Shaping a nanobody against adenosylmethionine decarboxylase

The nanobody covers a mostly helical patch of adenosylmethionine decarboxylase from Gammaproteobacteria. Two stretches of the target chain, far apart in sequence, meet here to present acidic side chains, small hydroxyl groups and aliphatic surface.

Target sequence: MSTRSSNRRHAALAGRHLLIECFGGHADLDAETLESLLRASAAAGGATVLSCHLHGFGAGRGVTGVALLAESHITVHTWPERGYAAFDVFMCGNCEARQAATIIEQAVPGATVDIHAVDRPRSGDRP

Starting nanobody: EVQLLESGGGLVQAGDSLRLSCAASGRTFSLLKMGWFRQAPGKEREFVAAIGPSGSKTYYADSVKGRFTISRDNAKNTVYLQMNSLKPEDTAIYYCAALSLLFKGKYYLASKYPYWGQGTQVTVSS

Computed backbone of the complex, before any changes:
Amino acid sequence: MSTRSSNRRHAALAGRHLLIECFGGHADLDAETLESLLRASAAAGGATVLSCHLHGFGAGRGVTGVALLAESHITVHTWPERGYAAFDVFMCGNCEARQAATIIEQAVPGATVDIHAVDRPRSGDRP
Amino acid sequence: EVQLLESGGGLVQAGDSLRLSCAASGRTFSLLKMGWFRQAPGKEREFVAAIGPSGSKTYYADSVKGRFTISRDNAKNTVYLQMNSLKPEDTAIYYCAALSLLFKGKYYLASKYPYWGQGTQVTVSS
Repeated sequence: MSTRSSNRRHAALAGRHLLIECFGGHADLDAETLESLLRASAAAGGATVLSCHLHGFGAGRGVTGVALLAESHITVHTWPERGYAAFDVFMCGNCEARQAATIIEQAVPGATVDIHAVDRPRSGDRP
Repeated sequence: EVQLLESGGGLVQAGDSLRLSCAASGRTFSLLKMGWFRQAPGKEREFVAAIGPSGSKTYYADSVKGRFTISRDNAKNTVYLQMNSLKPEDTAIYYCAALSLLFKGKYYLASKYPYWGQGTQVTVSS
């Protein structure tokens, strides 16, 4: 039972990193809209935004950006020419990272969204 | 989609203030650019003010600049128009409007707005 107890303790303390693949309209959102999306996602996850920084590459060229959080970060990079946007949500284990991802998914109805979750640090794989 | 409902209109004297509210339905309100338009009897609907999704960027028609303030509360899904120093020329039906999520372009053109409220009457007597 100590192995189960150790894994439960590590899972409760581990950060959650969600890698979010969006195919569809997220790729066409402008920087101002993406900033609002990152801020809304952070709030839904229970995180505190320290600052947001986004850079638009020009008409039709996409956006890159980050929301710096007290609890880690949320990032975005879009490729309008591919209809693709990559988000990542990294939050401490006390946050609701999945709720942040839900906001991102629901922002563009009809988009195809795939989410891969990783705990950091990973329990049981290292000393 | 988005449903919009204005309130706060009424009859006031010149020089008075009014605050209009626009309650929005829909989960994506915080991502939408929002605007206020007005239409006086016998005239075309005209742009009054617009606000970006975060509330940090605002735009005003020259006729209201310095007197009207647009703001938003994304937690309450509400857009406001504070109207100070009202004039008889401000008499109109005021409409709240929203742009689509993917819109890019000219925010001051009414024809670009797919979502509209029913309007609220503001009457300013001298």

Residues are numbered sequentially along each chain, not by an antibody scheme. All structures and binding effects here are model predictions, and experiments might show something different. Each variant makes one swap in the incumbent, the best design so far, and is compared with it.

The first variant carries p.Leu101Pro in CDR3, and predicted affinity rises. The binder's leucine rests against target Leu29 and Val108, whereas proline only grazes target Leu29, Thr33 and Ala107. Lighter contact does not explain a gain. Proline restricts the backbone, so it may hold the loop in a useful shape while taking up little room. This variant becomes the incumbent.

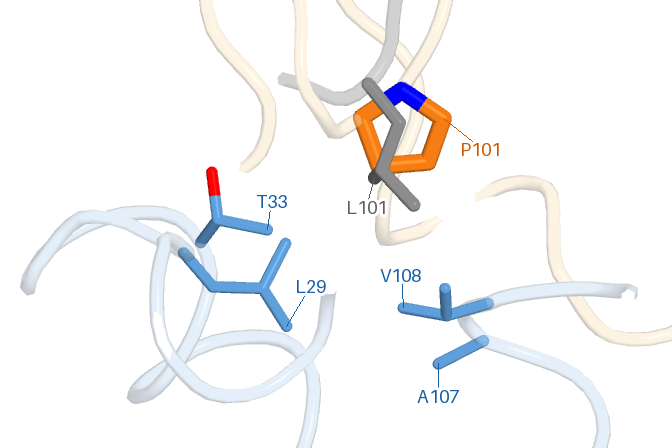
The p.Leu101Pro swap, with the old side chain in gray, the new one in orange, and target Leu29, Thr33, Ala107 and Val108 in blue. In every panel, a dashed line is a polar contact in that particular model; a bond that most other predictions lack is treated as absent in the text.

With p.Ser56Arg in CDR2, predicted affinity rises. Serine makes only glancing contact with target Glu32, while arginine forms a salt bridge with target Glu35. A long, positively charged side chain suits this acidic stretch of helix, and the new charge pair is the likely source of the gain. Arg56 is carried forward.

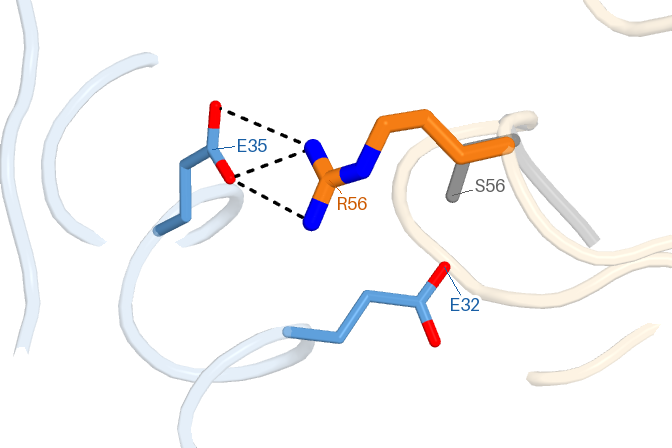
The p.Ser56Arg swap beside target Glu32 and Glu35.

Nearby in CDR2, p.Ser54Thr raises predicted affinity. Serine lies against target Glu32 and hydrogen bonds to it, with backbone hydrogen bonds to both Glu32 and Ser36. Threonine keeps the Glu32 interactions and gives up the bond to Ser36, but its packing extends to target Glu35 and Ser36. Elsewhere, binder Thr28 loses contact with target Gln106. The added methyl group plausibly improves the fit against the helix enough to outweigh these losses, and Thr54 joins the incumbent.

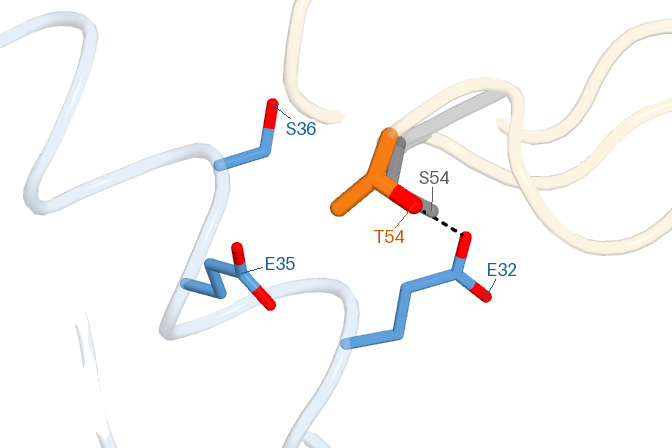
The p.Ser54Thr swap with target Glu32, Glu35 and Ser36.

Back in CDR3, p.Pro101Lys makes predicted affinity fall sharply. In place of proline's light contacts, lysine lies against target Ala107 and Val108 and hydrogen bonds to the Ala107 backbone. However, binder Pro53 loses its backbone hydrogen bond to target Ser36, and binder Leu102 comes away from target Gly25. A long, charged residue may disturb the seating of the loops while also removing proline's restraint. Pro101 stays.

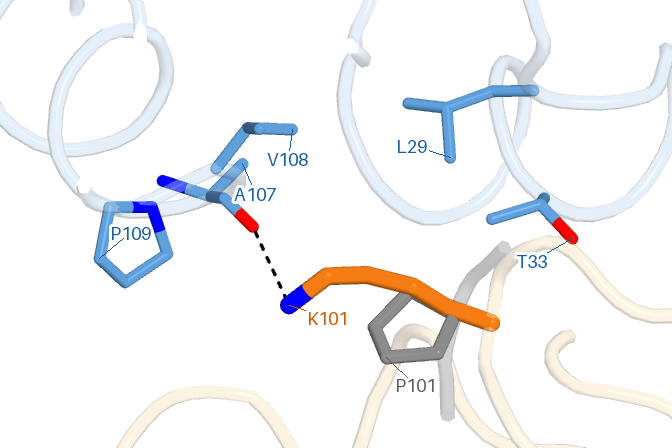
The p.Pro101Lys swap among target Leu29, Thr33, Ala107, Val108 and Pro109.

In CDR1, p.Leu31Tyr lowers predicted affinity. Leucine nestles against target Thr33, Leu37 and Ala107. Tyrosine keeps Leu37 and Ala107 and adds a hydrogen bond to the Ala107 backbone, but loses Thr33, while binder Thr54 stops packing against target Ser36. A flat ring probably fits this space between helices less well than a branched aliphatic chain. The incumbent keeps Leu31.

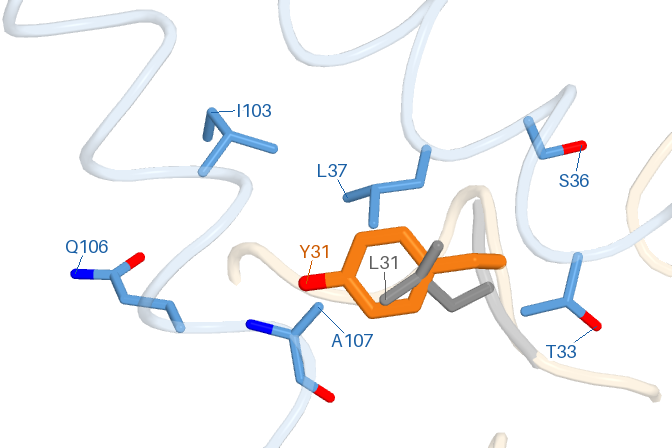
The p.Leu31Tyr swap with target Thr33, Ser36, Leu37, Ile103, Gln106 and Ala107.

The next variant, p.Gly52Asp in CDR2, brings a large fall in predicted affinity. Both glycine and aspartate merely brush target Glu32, but contacts shift all around them. Binder Thr54 loses its backbone hydrogen bond to target Glu32 and its packing against Ser36, and binder Leu102 leaves target Leu29. In CDR1, Arg27 gains a hydrogen bond to target Gln99, while Thr28 and Leu31 meet target Gln106 and Ser36 respectively. These gains evidently do not compensate. A carboxylate near Glu32 may be repelled, or the loop may need glycine's small size and flexibility. Gly52 is retained.

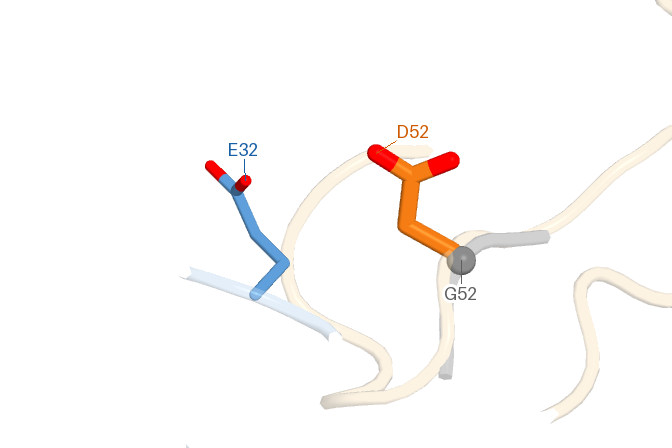
The p.Gly52Asp swap next to target Glu32.

When CDR1 takes p.Leu32His, predicted affinity rises. Neither residue makes a lasting contact with the target, so direct interactions do not explain the result. The neighbors do change: binder Arg27 gains a hydrogen bond to target Gln99, binder Thr28 settles against target Gln106, and binder Leu31 reaches target Ser36. Histidine may act by adjusting how the loop sits. The same contacts appear with p.Gly52Asp, but here they come without losses elsewhere. His32 is carried forward.

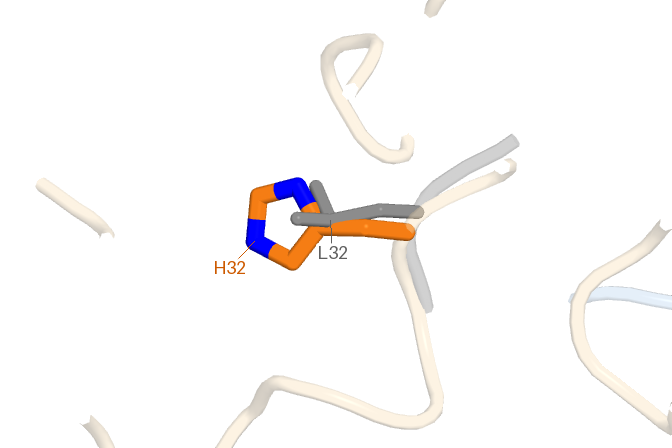
The p.Leu32His swap, with no target residue near enough to be drawn.

Predicted affinity falls steeply with p.Pro53Tyr in CDR2. Proline sits against target Glu32 and Thr33 and makes a backbone hydrogen bond to target Ser36. The tyrosine variant cannot be placed reliably on the target, so there are no new contacts to interpret. A reasonable guess is that this close approach to the helix needs a compact, rigid residue. Pro53 remains.

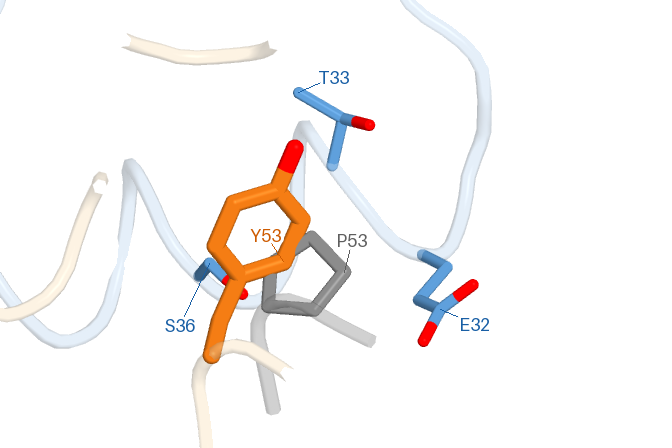
The p.Pro53Tyr swap with target Glu32, Thr33 and Ser36.

The CDR3 swap p.Leu102Thr leaves predicted affinity essentially unchanged. Leucine contacts target Gly25 and Leu29, while the shorter threonine keeps only Gly25. Meanwhile, binder Thr54 gains a backbone hydrogen bond to target Ser36. The loss and gain may cancel, or the Leu29 contact may contribute little. With no clear advantage to the swap, the incumbent keeps Leu102.

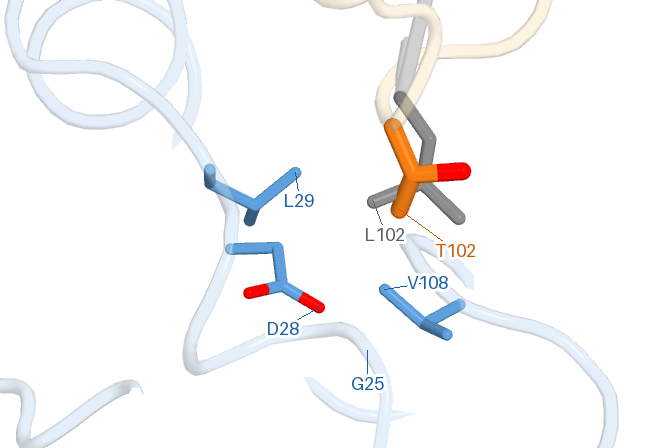
The p.Leu102Thr swap among target Gly25, Asp28, Leu29 and Val108.

With p.Gly55Tyr in CDR2, predicted affinity falls. Tyrosine, like glycine, only skims target Glu32, so its ring adds no substantial packing, and binder Pro53 loses its backbone hydrogen bond to target Ser36. Glycine permits turn geometries that other residues find costly, and replacing it may distort the loop. Gly55 stays.

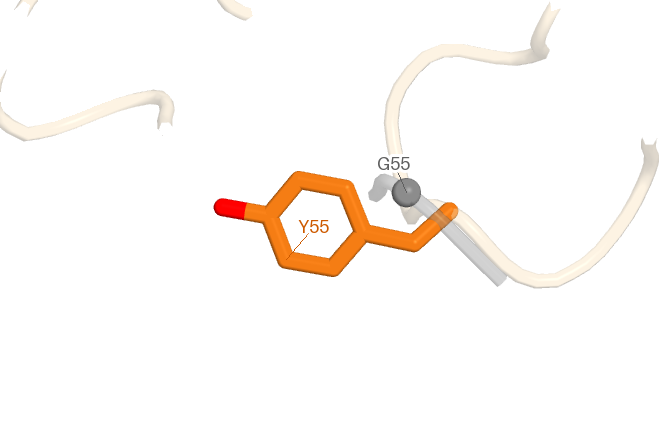
The p.Gly55Tyr swap, with no target residue within drawing distance.

In CDR1, p.Ser30Asp produces a fall in predicted affinity. Serine engages target Ser36 through both backbone and side-chain hydrogen bonds. Aspartate keeps only the backbone bond and comes up against target Ala40. Elsewhere, binder Arg27 gains contact with target Gln106, and binder Leu102 with target Asp28. Despite this extra packing, the larger side chain may be awkward so close to the helix. The swap is dropped.

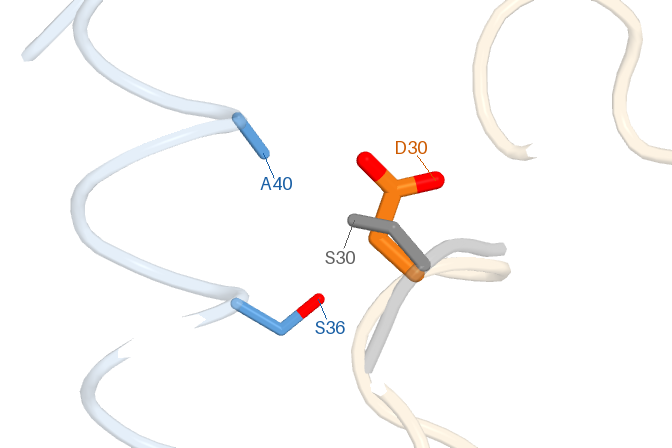
The p.Ser30Asp swap beside target Ser36 and Ala40.

At the same position, p.Ser30Asn lowers predicted affinity. Asparagine likewise keeps the backbone bond to target Ser36, loses the side-chain bond and meets target Ala40. Binder Arg27 also loses its hydrogen bond to target Gln99, and binder Leu31 its contact with target Ser36. Because asparagine is neutral and about the size of aspartate, charge alone cannot account for both results. The incumbent is unchanged.

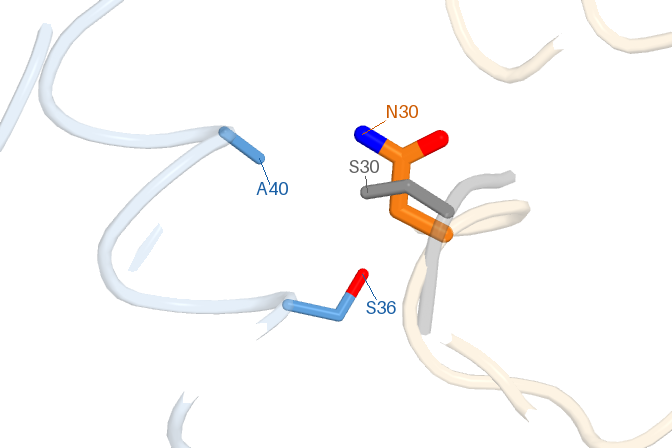
The p.Ser30Asn swap with target Ser36 and Ala40.

Next comes p.Ser30Thr, and predicted affinity falls. Threonine has a hydroxyl of its own, yet retains only the backbone hydrogen bond to target Ser36, and binder Pro53 loses its backbone bond to that same residue. Branching close to the main chain may crowd this site. The serine-to-threonine swap that helps at binder position 54 thus does not transfer here, and Ser30 stays.

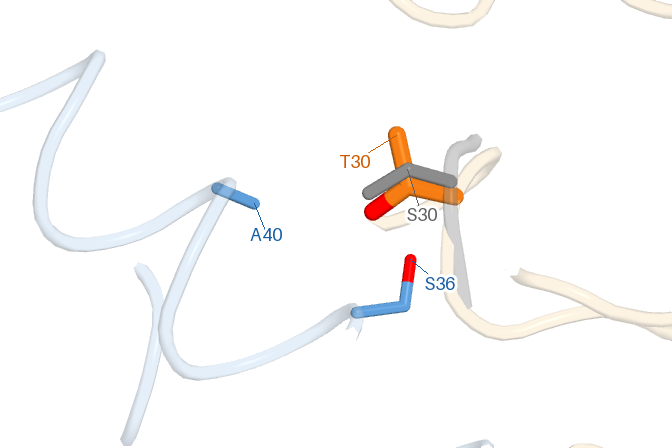
The p.Ser30Thr swap near target Ser36 and Ala40.

With p.Ser30Gly, predicted affinity holds about level. Glycine keeps the backbone hydrogen bond to target Ser36 and necessarily lacks the side-chain bond, while binder Pro53 again loses its bond to Ser36. These are the same contact changes as with threonine, but the outcome differs. The comparison suggests that serine's hydroxyl is dispensable and that added bulk is what costs the other variants at this position. Ser30 remains in the incumbent.

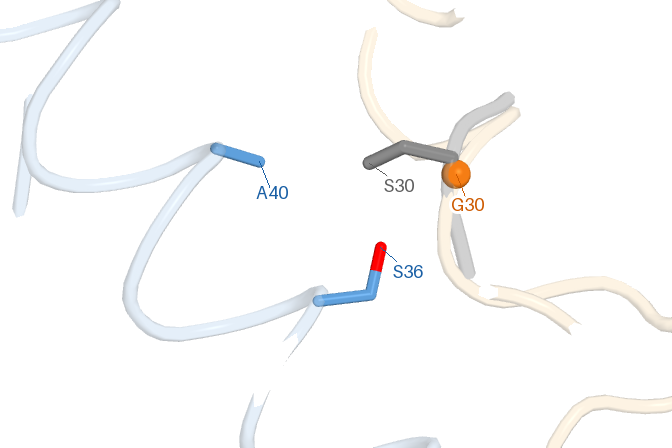
The p.Ser30Gly swap alongside target Ser36 and Ala40.

In CDR3, p.Pro101His causes a large fall in predicted affinity. Histidine trades proline's faint contacts for a hydrogen bond to the backbone of target Ala107, while binder Arg27 loses its hydrogen bond to target Gln99. Lysine reaches the same backbone and fares similarly. Together with the starting leucine, these variants suggest that proline's compactness or rigidity is worth more here than added contact. Pro101 is kept.

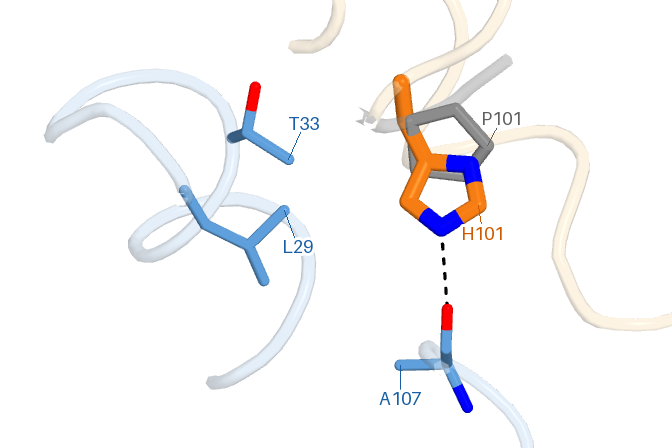
The p.Pro101His swap with target Leu29, Thr33 and Ala107.

The CDR1 swap p.Leu31Phe sends predicted affinity sharply down. In this incumbent, leucine fits against target Thr33, Ser36, Leu37 and Ala107. Phenylalanine loses Thr33, keeps the others and extends to target Ala40 and Ile103. The contacts alone do not explain so large a fall. Both aromatic replacements give up Thr33, however, which suggests that leucine's shape matters more than a broader hydrophobic surface. Leu31 stays.

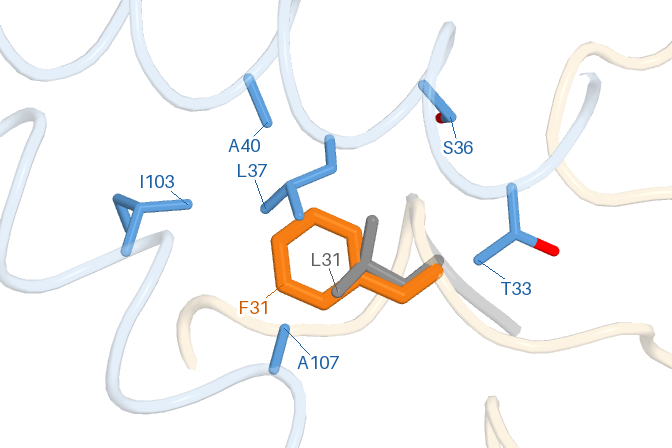
The p.Leu31Phe swap among target Thr33, Ser36, Leu37, Ala40, Ile103 and Ala107.

The best design overall combines p.Leu32His, p.Ser54Thr, p.Ser56Arg and p.Leu101Pro. Its predicted affinity is far above that of the starting nanobody, and its interface is modelled with confidence.

Final nanobody: EVQLLESGGGLVQAGDSLRLSCAASGRTFSLHKMGWFRQAPGKEREFVAAIGPTGRKTYYADSVKGRFTISRDNAKNTVYLQMNSLKPEDTAIYYCAALSPLFKGKYYLASKYPYWGQGTQVTVSS

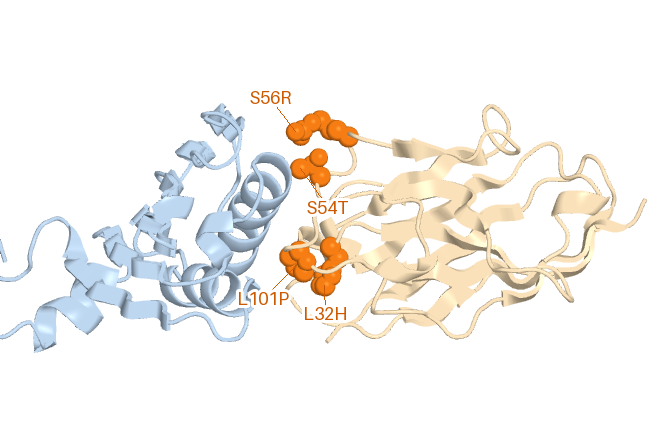
The whole final complex, with the target in pale blue, the binder in pale orange and the side chains that differ from the start as orange spheres.

Against this target, the predictions favor a binder that meets the acidic residues with positive charges and hydrogen bonds. Binder Arg56 pairs with target Glu35, binder Lys33 with target Asp30, and binder Thr54 both hydrogen bonds and packs against target Glu32. Binder Arg27 and Lys104 add hydrogen bonds to target Gln99 and the Asp28 backbone respectively, although they, like Lys33, are not tested by any swap.

For close packing against the helices, the predictions favor an aliphatic leucine at binder position 31, proline at 53, and serine or glycine at 30. They also prefer residues that probably shape the loops while making little contact: His32, Gly52, Gly55 and Pro101. Position 102 accepts either leucine or threonine. The choices predicted to weaken binding are aromatic rings at 31, 53 or 55, aspartate at 52, side chains larger than serine at 30, and lysine or histidine at 101, even where they add a contact of their own.